User: How can a small helical protein grip a face that is mostly oily side chains, interspersed with charges and backbone groups that need partners if they are buried? That is the problem posed by this site on a bacterial transcriptional regulator.

The target's sequence is MKEKQDGAKKDLMREIRSREDIESILYNLSEAFRVLGDLTRVRILMALTESELCVGDLAGNLDLSESAVSHQLRILRNSRLVKFRKAGKNAVYSISDDHVETIFMEGIEHVEGM

The starting 67-residue minibinder is SRERYNLTPEQERRYEPVRARLEEIYPEGVERLRAQGASERDLEFLAGLEAAFLRLARRLIAEADAQ

Predicted starting complex, target first:
Amino acid sequence: MKEKQDGAKKDLMREIRSREDIESILYNLSEAFRVLGDLTRVRILMALTESELCVGDLAGNLDLSESAVSHQLRILRNSRLVKFRKAGKNAVYSISDDHVETIFMEGIEHVEGM
Amino acid sequence: SRERYNLTPEQERRYEPVRARLEEIYPEGVERLRAQGASERDLEFLAGLEAAFLRLARRLIAEADAQ
Repeated sequence: MKEKQDGAKKDLMREIRSREDIESILYNLSEAFRVLGDLTRVRILMALTESELCVGDLAGNLDLSESAVSHQLRILRNSRLVKFRKAGKNAVYSISDDHVETIFMEGIEHVEGM
Repeated sequence: SRERYNLTPEQERRYEPVRARLEEIYPEGVERLRAQGASERDLEFLAGLEAAFLRLARRLIAEADAQ
């Protein structure tokens, strides 16, 4: 009996936290649209949606300097749209998480369906 | 035929602030992209993101109560 009551309380607390997590995720994602009013940032995100890339790859793909790309990546990272991991001496950039990636993959698919 | 989640009235109340926030933000972003010479492809990408975000919001709200 006590384990059932404790399990029910734990399940309720899990539900409350899940709702709060979803609200936070959706708030942060909606606010991230504020940084998408920049063409260079949109183009960087389109490229990262298709592949993980380092600064040099992005610069080459977009015909921009590495310094310009690094600046934009810092803005995108601060808005939690991209993340990076170290691969030796290089930082490899990718879309931040599964929910962000799902949205961006659907955006690419929408364009390709044109 | 996009998939859409049918939300309860309570779930719609949770969804509406999300939609309203994006409606406040999104059109200004589109205007800035147009001013920067965005192509049709760039704008369609952003439109796809908006639609996908709203679908994700409905799905996550519905799924949170189903667990």

Advisor: It has to match shape and polarity together, here using two helices. All structures described are predictions, and the changes in binding are computed from them, not measured. Each variant is compared with the running best, initially the starting design.

User: What happens with Ser39Asp and Phe45Ser?

Advisor: The pair is predicted to be very harmful. In the binder's second helix, Phe45 lies against target Val42, Met46, Gly107, Ile108 and Val111, whereas serine only grazes the first two. In the binder's loop, Asp39 loses serine's faint contact with target Arg43. A small polar group may suit that oily patch poorly, though either mutation could be responsible.

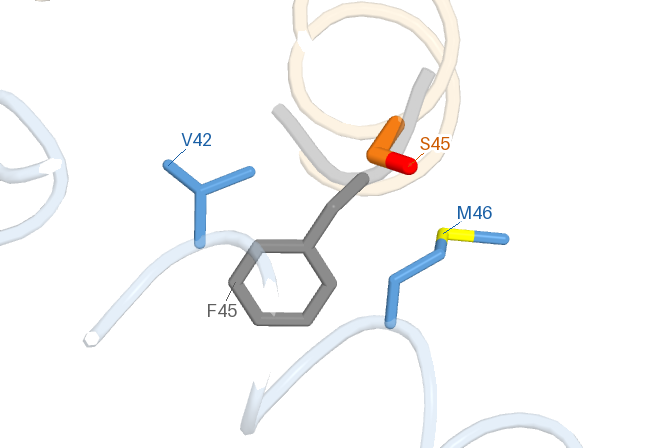
Phe45Ser near target Val42 and Met46, with the old binder laid onto the new pose, the old side chain gray, the new one orange and target residues blue. Each close-up shows one of several predicted models, with close polar atoms joined by dashes; only those that persist from model to model count as bonds in the text.

User: And Leu33Met with Phe45Ala?

Advisor: These are predicted to be harmless, leaving the running best unchanged. In the first helix, Met33 keeps leucine's contacts with target Gly37, Asp38, Leu39 and Val42. Ala45 hardly reaches the target, so losing the ring alone seems not to explain the previous result. Serine's polarity or the added aspartate may matter more.

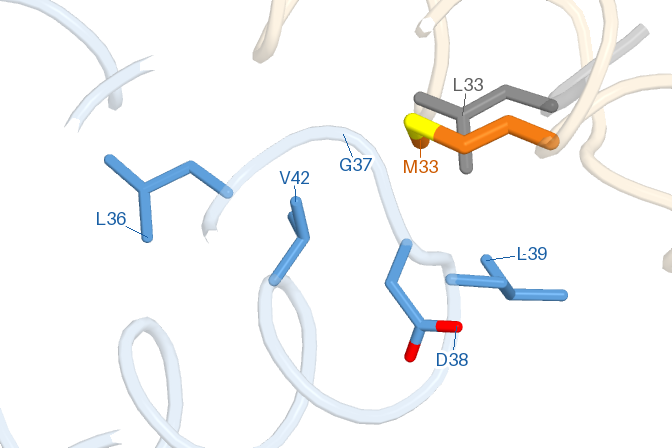
Leu33Met beside target Leu36, Gly37, Asp38, Leu39 and Val42.

User: What about Ala52Asp and Leu56Ser, both in the second helix?

Advisor: The combination is predicted to be harmless. Binder position 52 exchanges target Ile103 and Glu106 for Phe104. Ser56 gives up leucine's contact with target His99 but still touches Ile103 and hydrogen bonds to its backbone, which may offset the lost packing.

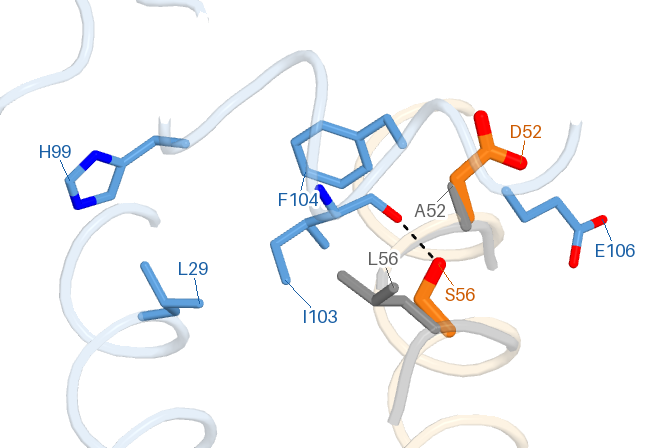
Leu56Ser and Ala52Asp near target His99, Ile103, Phe104 and Glu106.

User: How do Arg21Leu, Gln36Met and Phe53Gln fare?

Advisor: They are predicted to be severely harmful, and no reliable complex emerges. In the running best, first-helix Arg21 meets target Tyr27, Ser30 and Glu31, while Gln36 hydrogen bonds to the backbone of target Gly37 and Leu39. Second-helix Phe53 nestles among target Leu26, Leu29, Ser30, Phe33 and Ile103. Methionine's side chain cannot replace those bonds and glutamine is polar for that pocket, so either could contribute.

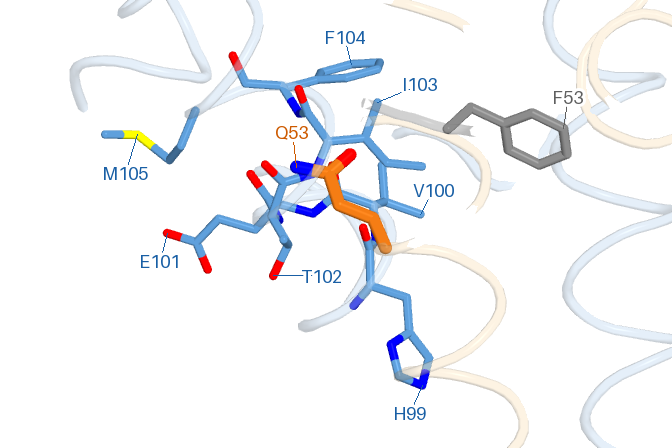
Phe53Gln laid onto the earlier design's pose, with target residues His99 through Met105.

User: What do Gly48Pro, Arg55Tyr and Asp65Ser do?

Advisor: This second-helix set is predicted to be very harmful, with no dependable binding arrangement. Binder Gly48 originally skims target Gly107 and His110, Arg55 forms a salt bridge with target Glu106, and Asp65 has no stable partner. Proline may disrupt the helix, and tyrosine removes the bridging charge, but their effects are not separated.

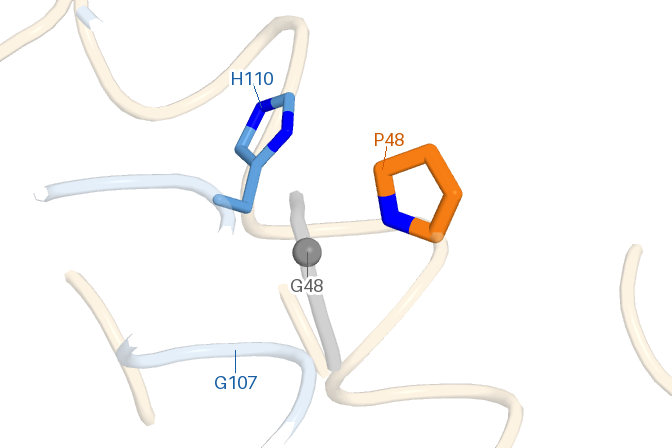
Gly48Pro laid onto the earlier design's pose, near target Gly107 and His110.

User: And Leu22Ile, Gly29Arg and Asp65Leu?

Advisor: Together they are predicted to be harmful. In the first helix, Ile22 still touches target Phe33, and Arg29 hydrogen bonds to that residue's backbone, where glycine only brushed target Gly37. Binder Leu65 gains target Arg19. However, binder Ile25 loses target Phe33 and Ala57 loses target Leu26, so the gains may come at the expense of the fit nearby.

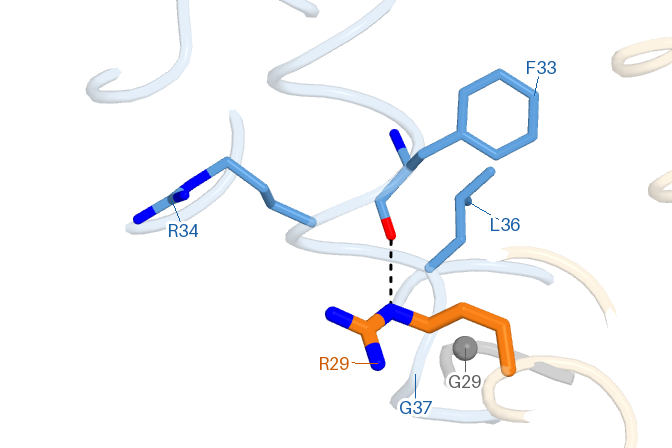
Gly29Arg beside target Phe33, Arg34, Leu36 and Gly37.

User: What about Arg41Tyr with Ala57Met?

Advisor: This second-helix pair is predicted to be harmful. Tyr41 keeps arginine's contacts with target Met46 and Val111. Met57 retains target Leu26 and adds Leu29, but binder Phe53 loses its hold on Leu26. The longer side chain may crowd its aromatic neighbour.

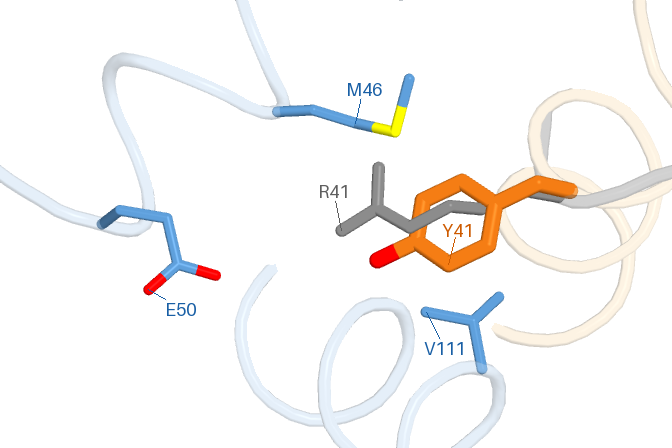
Arg41Tyr near target Met46, Glu50 and Val111.

User: How about Glu10Leu, Leu56Ile and Ala57Leu?

Advisor: The variant is predicted to be harmful. Binder position 10, in the first helix, has no lasting contact either way. Ile56 keeps target Ile103 but loses His99, and Leu57 loses alanine's contact with target Leu26. Both variants enlarging position 57 do worse, hinting at limited room, although each carries other mutations.

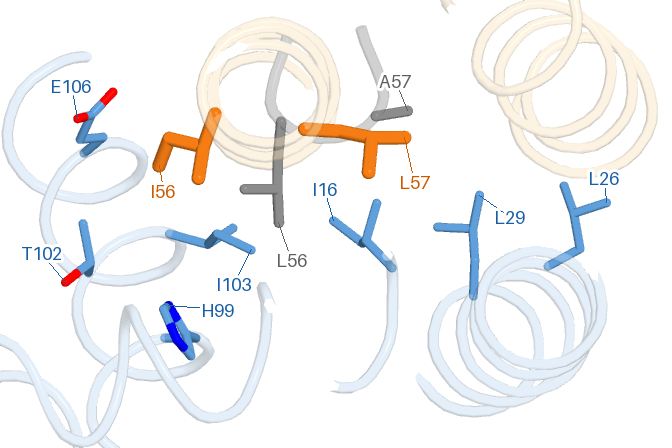
Leu56Ile and Ala57Leu near target Leu26, Leu29, His99 and Ile103.

User: What comes of Arg21Gln, Asp42Val and Glu50Arg?

Advisor: They are predicted to be harmless. Binder Gln21 loses target Tyr27 but hydrogen bonds to Ser30 and Glu31. In the second helix, Val42 gives up the salt bridge to target Arg43, keeping target Leu39 and adding target Val42. Binder position 50 only grazes target Phe33 with either charge. Gains and losses plausibly cancel.

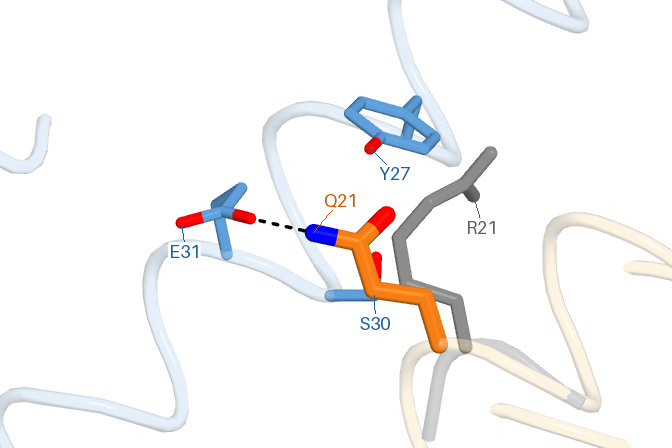
Arg21Gln beside target Tyr27, Ser30 and Glu31.

User: And Leu56Arg with Ala64Pro?

Advisor: This pair is also predicted to be harmless. Arg56 stays against target Ile103 and hydrogen bonds to His99 in place of leucine's packing. As with serine, a polar group seems acceptable here when it finds a partner. Pro64, near the second helix's end, touches target Ile22 as lightly as alanine does.

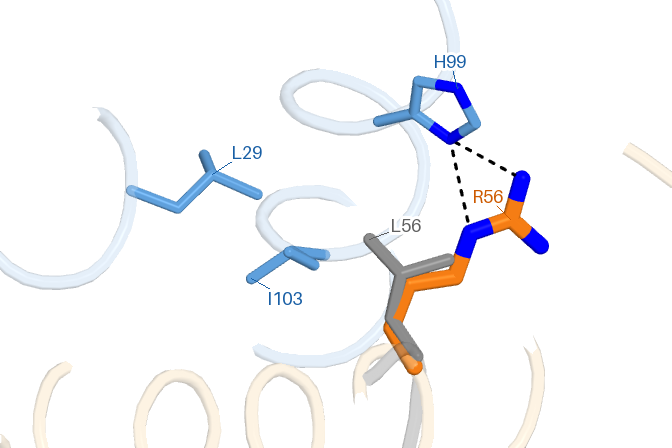
Leu56Arg near target Leu29, His99 and Ile103.

User: What about Leu22Thr, Glu40Lys and Ile61Leu?

Advisor: The three are predicted to be harmless. Binder Thr22 loses target Phe33 and only brushes Ser30, suggesting that leucine's contact is dispensable. In the second helix, position 40 has no steady partner with either charge, and Leu61 preserves isoleucine's contact with target Leu26.

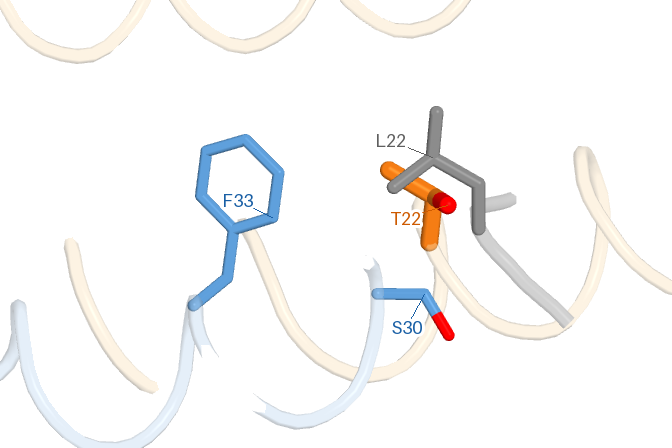
Leu22Thr near target Ser30 and Phe33.

User: How do Val18Arg, Phe53Met and Leu60Gln turn out?

Advisor: They are predicted to be strongly harmful. First-helix Arg18 keeps target Leu26 and adds a salt bridge to Glu23. Binder Met53, however, loses target Leu26 and Ser30, while second-helix Gln60 loses target Ile22 and His99. Thinner packing across this hydrophobic stretch probably outweighs the new charge pair.

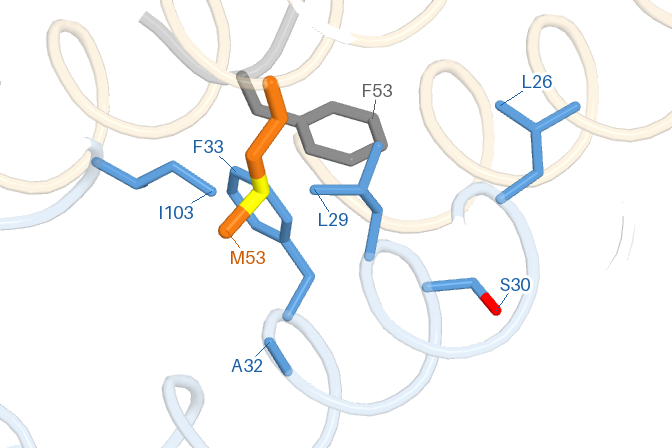
Phe53Met among target Leu26, Leu29, Ser30, Ala32, Phe33 and Ile103.

User: What happens with Gly29Asn and Ala52Gly?

Advisor: The pair is predicted to be helpful and becomes the running best. Binder Asn29 hydrogen bonds to the backbone of target Phe33 and rests on Gly37, which glycine barely reached. Binder Gly52 trades packing against target Ile103 and Glu106 for a hydrogen bond from its own backbone to Glu106. Arg29 makes the same bond to Phe33 in a poorer variant, so asparagine's compactness or a closer approach at position 52 may be what counts.

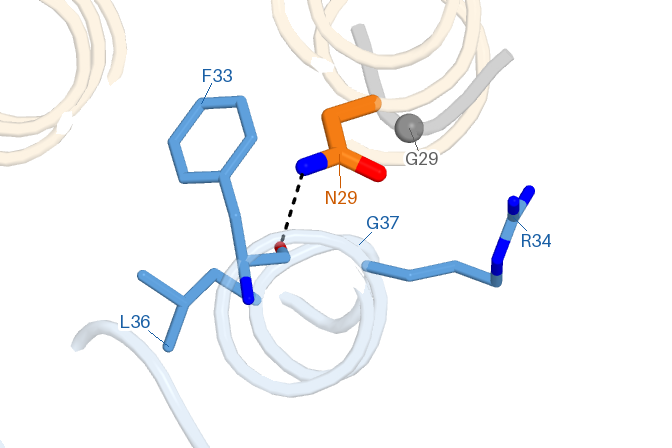
Gly29Asn beside target Phe33, Arg34, Leu36 and Gly37.

User: On that design, what do Arg32Val, Phe45Leu and Leu49Tyr do?

Advisor: They are predicted to be harmless and are not carried forward. First-helix Val32 touches target Gly37 as arginine does. Binder Leu45 keeps all of phenylalanine's partners except target Leu45, so an aliphatic side chain seems adequate. Second-helix Tyr49 retains target Leu36 and Phe104, exchanging Ile103 for Gly107.

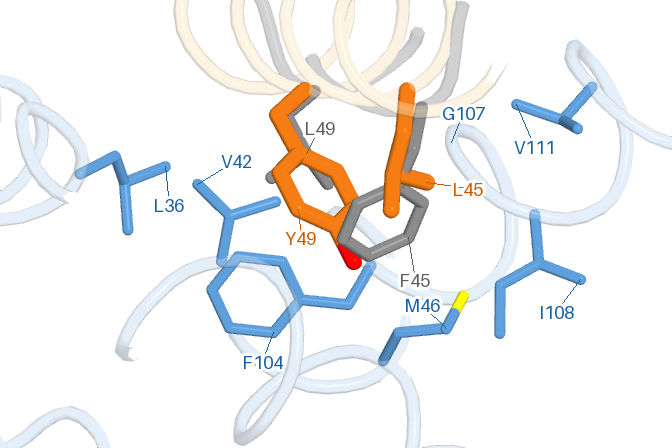
Phe45Leu and Leu49Tyr near target Leu36, Val42, Met46, Phe104, Gly107, Ile108 and Val111.

User: And Asn29Trp, Glu40Trp and Phe53Tyr?

Advisor: These are predicted to be very harmful. Binder Trp29 touches target Phe33 but loses the backbone hydrogen bond, and Trp40 loses a faint contact with target Met114. Binder Tyr53 hydrogen bonds to the backbone of target Leu26, yet loses Ala32, Phe33 and Leu36. Its hydroxyl may draw the ring out of place, though the bulky Trp29 could also be responsible.

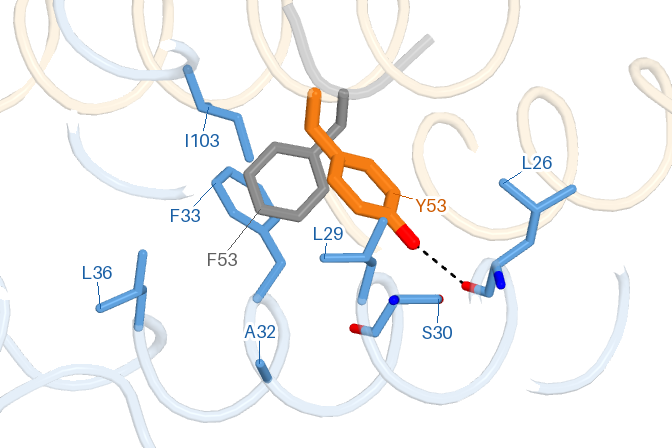
Phe53Tyr among target Leu26, Leu29, Ser30, Ala32, Phe33, Leu36 and Ile103.

User: What about Asp42Glu, Glu44Ala and Leu49Ala?

Advisor: This second-helix trio is predicted to be helpful and becomes the running best. Glu42 keeps the salt bridge to target Arg43 and now packs against it too, while losing Met46. Ala44 sheds hydrogen bonds to target His110 but retains Val111 and Met114. Ala49 keeps only target Phe104, while binder Phe45 gains Phe104 and binder Leu46 gains target Leu36. Smaller side chains may let these neighbours settle in, but no single mutation can take the credit.

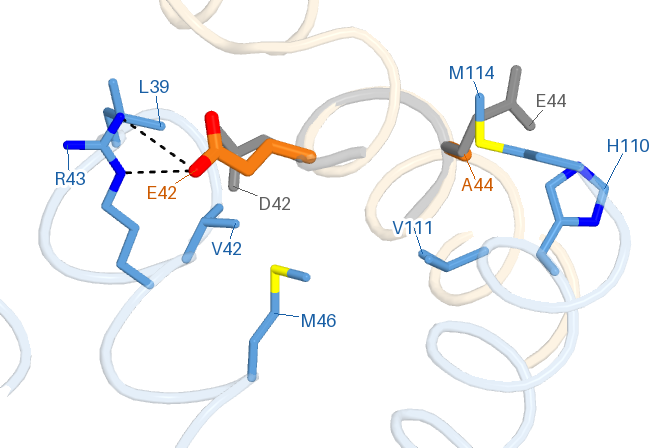
Asp42Glu and Glu44Ala near target Leu39, Arg43, Met46, His110, Val111 and Met114.

User: How do Arg21Gln, Leu46Ile and Ala47Gly fare?

Advisor: They are predicted to be harmless, so the running best stands. Binder Gln21 touches target Ser30 just as arginine does. In the second helix, Ile46 keeps target Phe33 and Leu36 and adds Val42, while Gly47 loses only a glancing contact with target His110. The hydrophobic fit appears largely preserved.

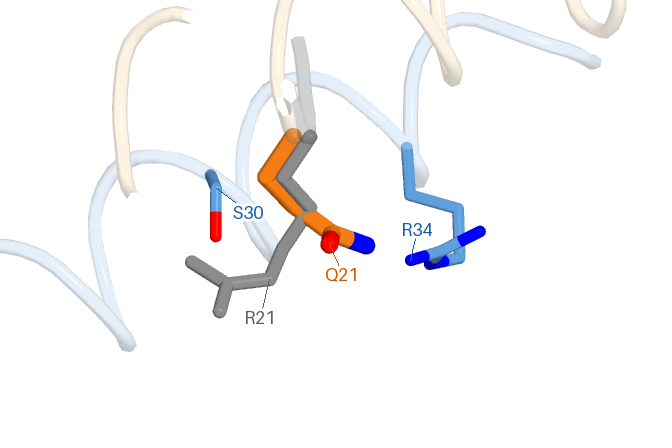
Arg21Gln near target Ser30 and Arg34.

User: And Arg32Asn, Glu40Met and Ala49Asn?

Advisor: The set is predicted to be severely harmful, with no trustworthy complex to inspect. In the running best, binder Arg32 touches target Gly37, Glu40 skims Met114 and Ala49 rests on Phe104. Leucine, tyrosine and alanine are all accommodated at position 49, so a polar amide against that oily surface is a plausible but unproven cause.

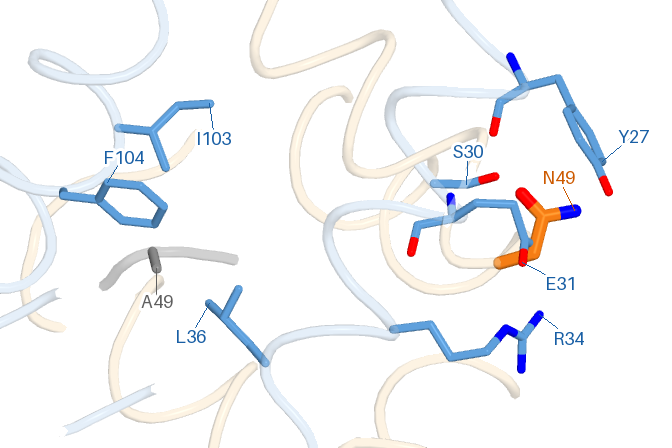
Ala49Asn laid onto the earlier design's pose, with target Leu36, Ile103 and Phe104 among the residues drawn.

User: Which design is best overall, and what does this target want?

Advisor: The best carries Gly29Asn, Asp42Glu, Glu44Ala, Leu49Ala and Ala52Gly. It is predicted to bind better than the start, with a confidently modelled interface.

Its sequence is SRERYNLTPEQERRYEPVRARLEEIYPENVERLRAQGASERELAFLAGAEAGFLRLARRLIAEADAQ

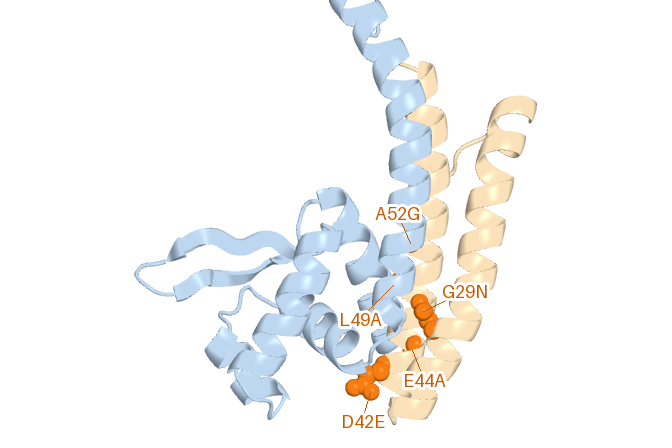
The whole final complex, with the target pale blue, the binder pale orange and side chains that differ from the start as orange spheres.

The predictions favor a hydrophobic centre built around binder Phe53, against target Leu29, Ala32, Phe33 and Ile103. Every variant replacing it does far worse, though always alongside other mutations. Nonpolar residues at binder positions 33, 45 and 46 cover the neighbouring surface and allow more choice. Small residues at 44, 49 and 52 appear in the improved designs.

Around that centre, the predictions favor polar groups with partners: binder Asn29 and Gln36 bonding to target backbone, Glu42 pairing with target Arg43, and Arg55 with target Glu106. Binder position 56 accepts leucine or a hydrogen-bonding replacement. As far as these combined mutations can show, the changes to avoid are bulk at 29 or 57, small polar side chains at 45 or 49, and proline in the middle of the second helix.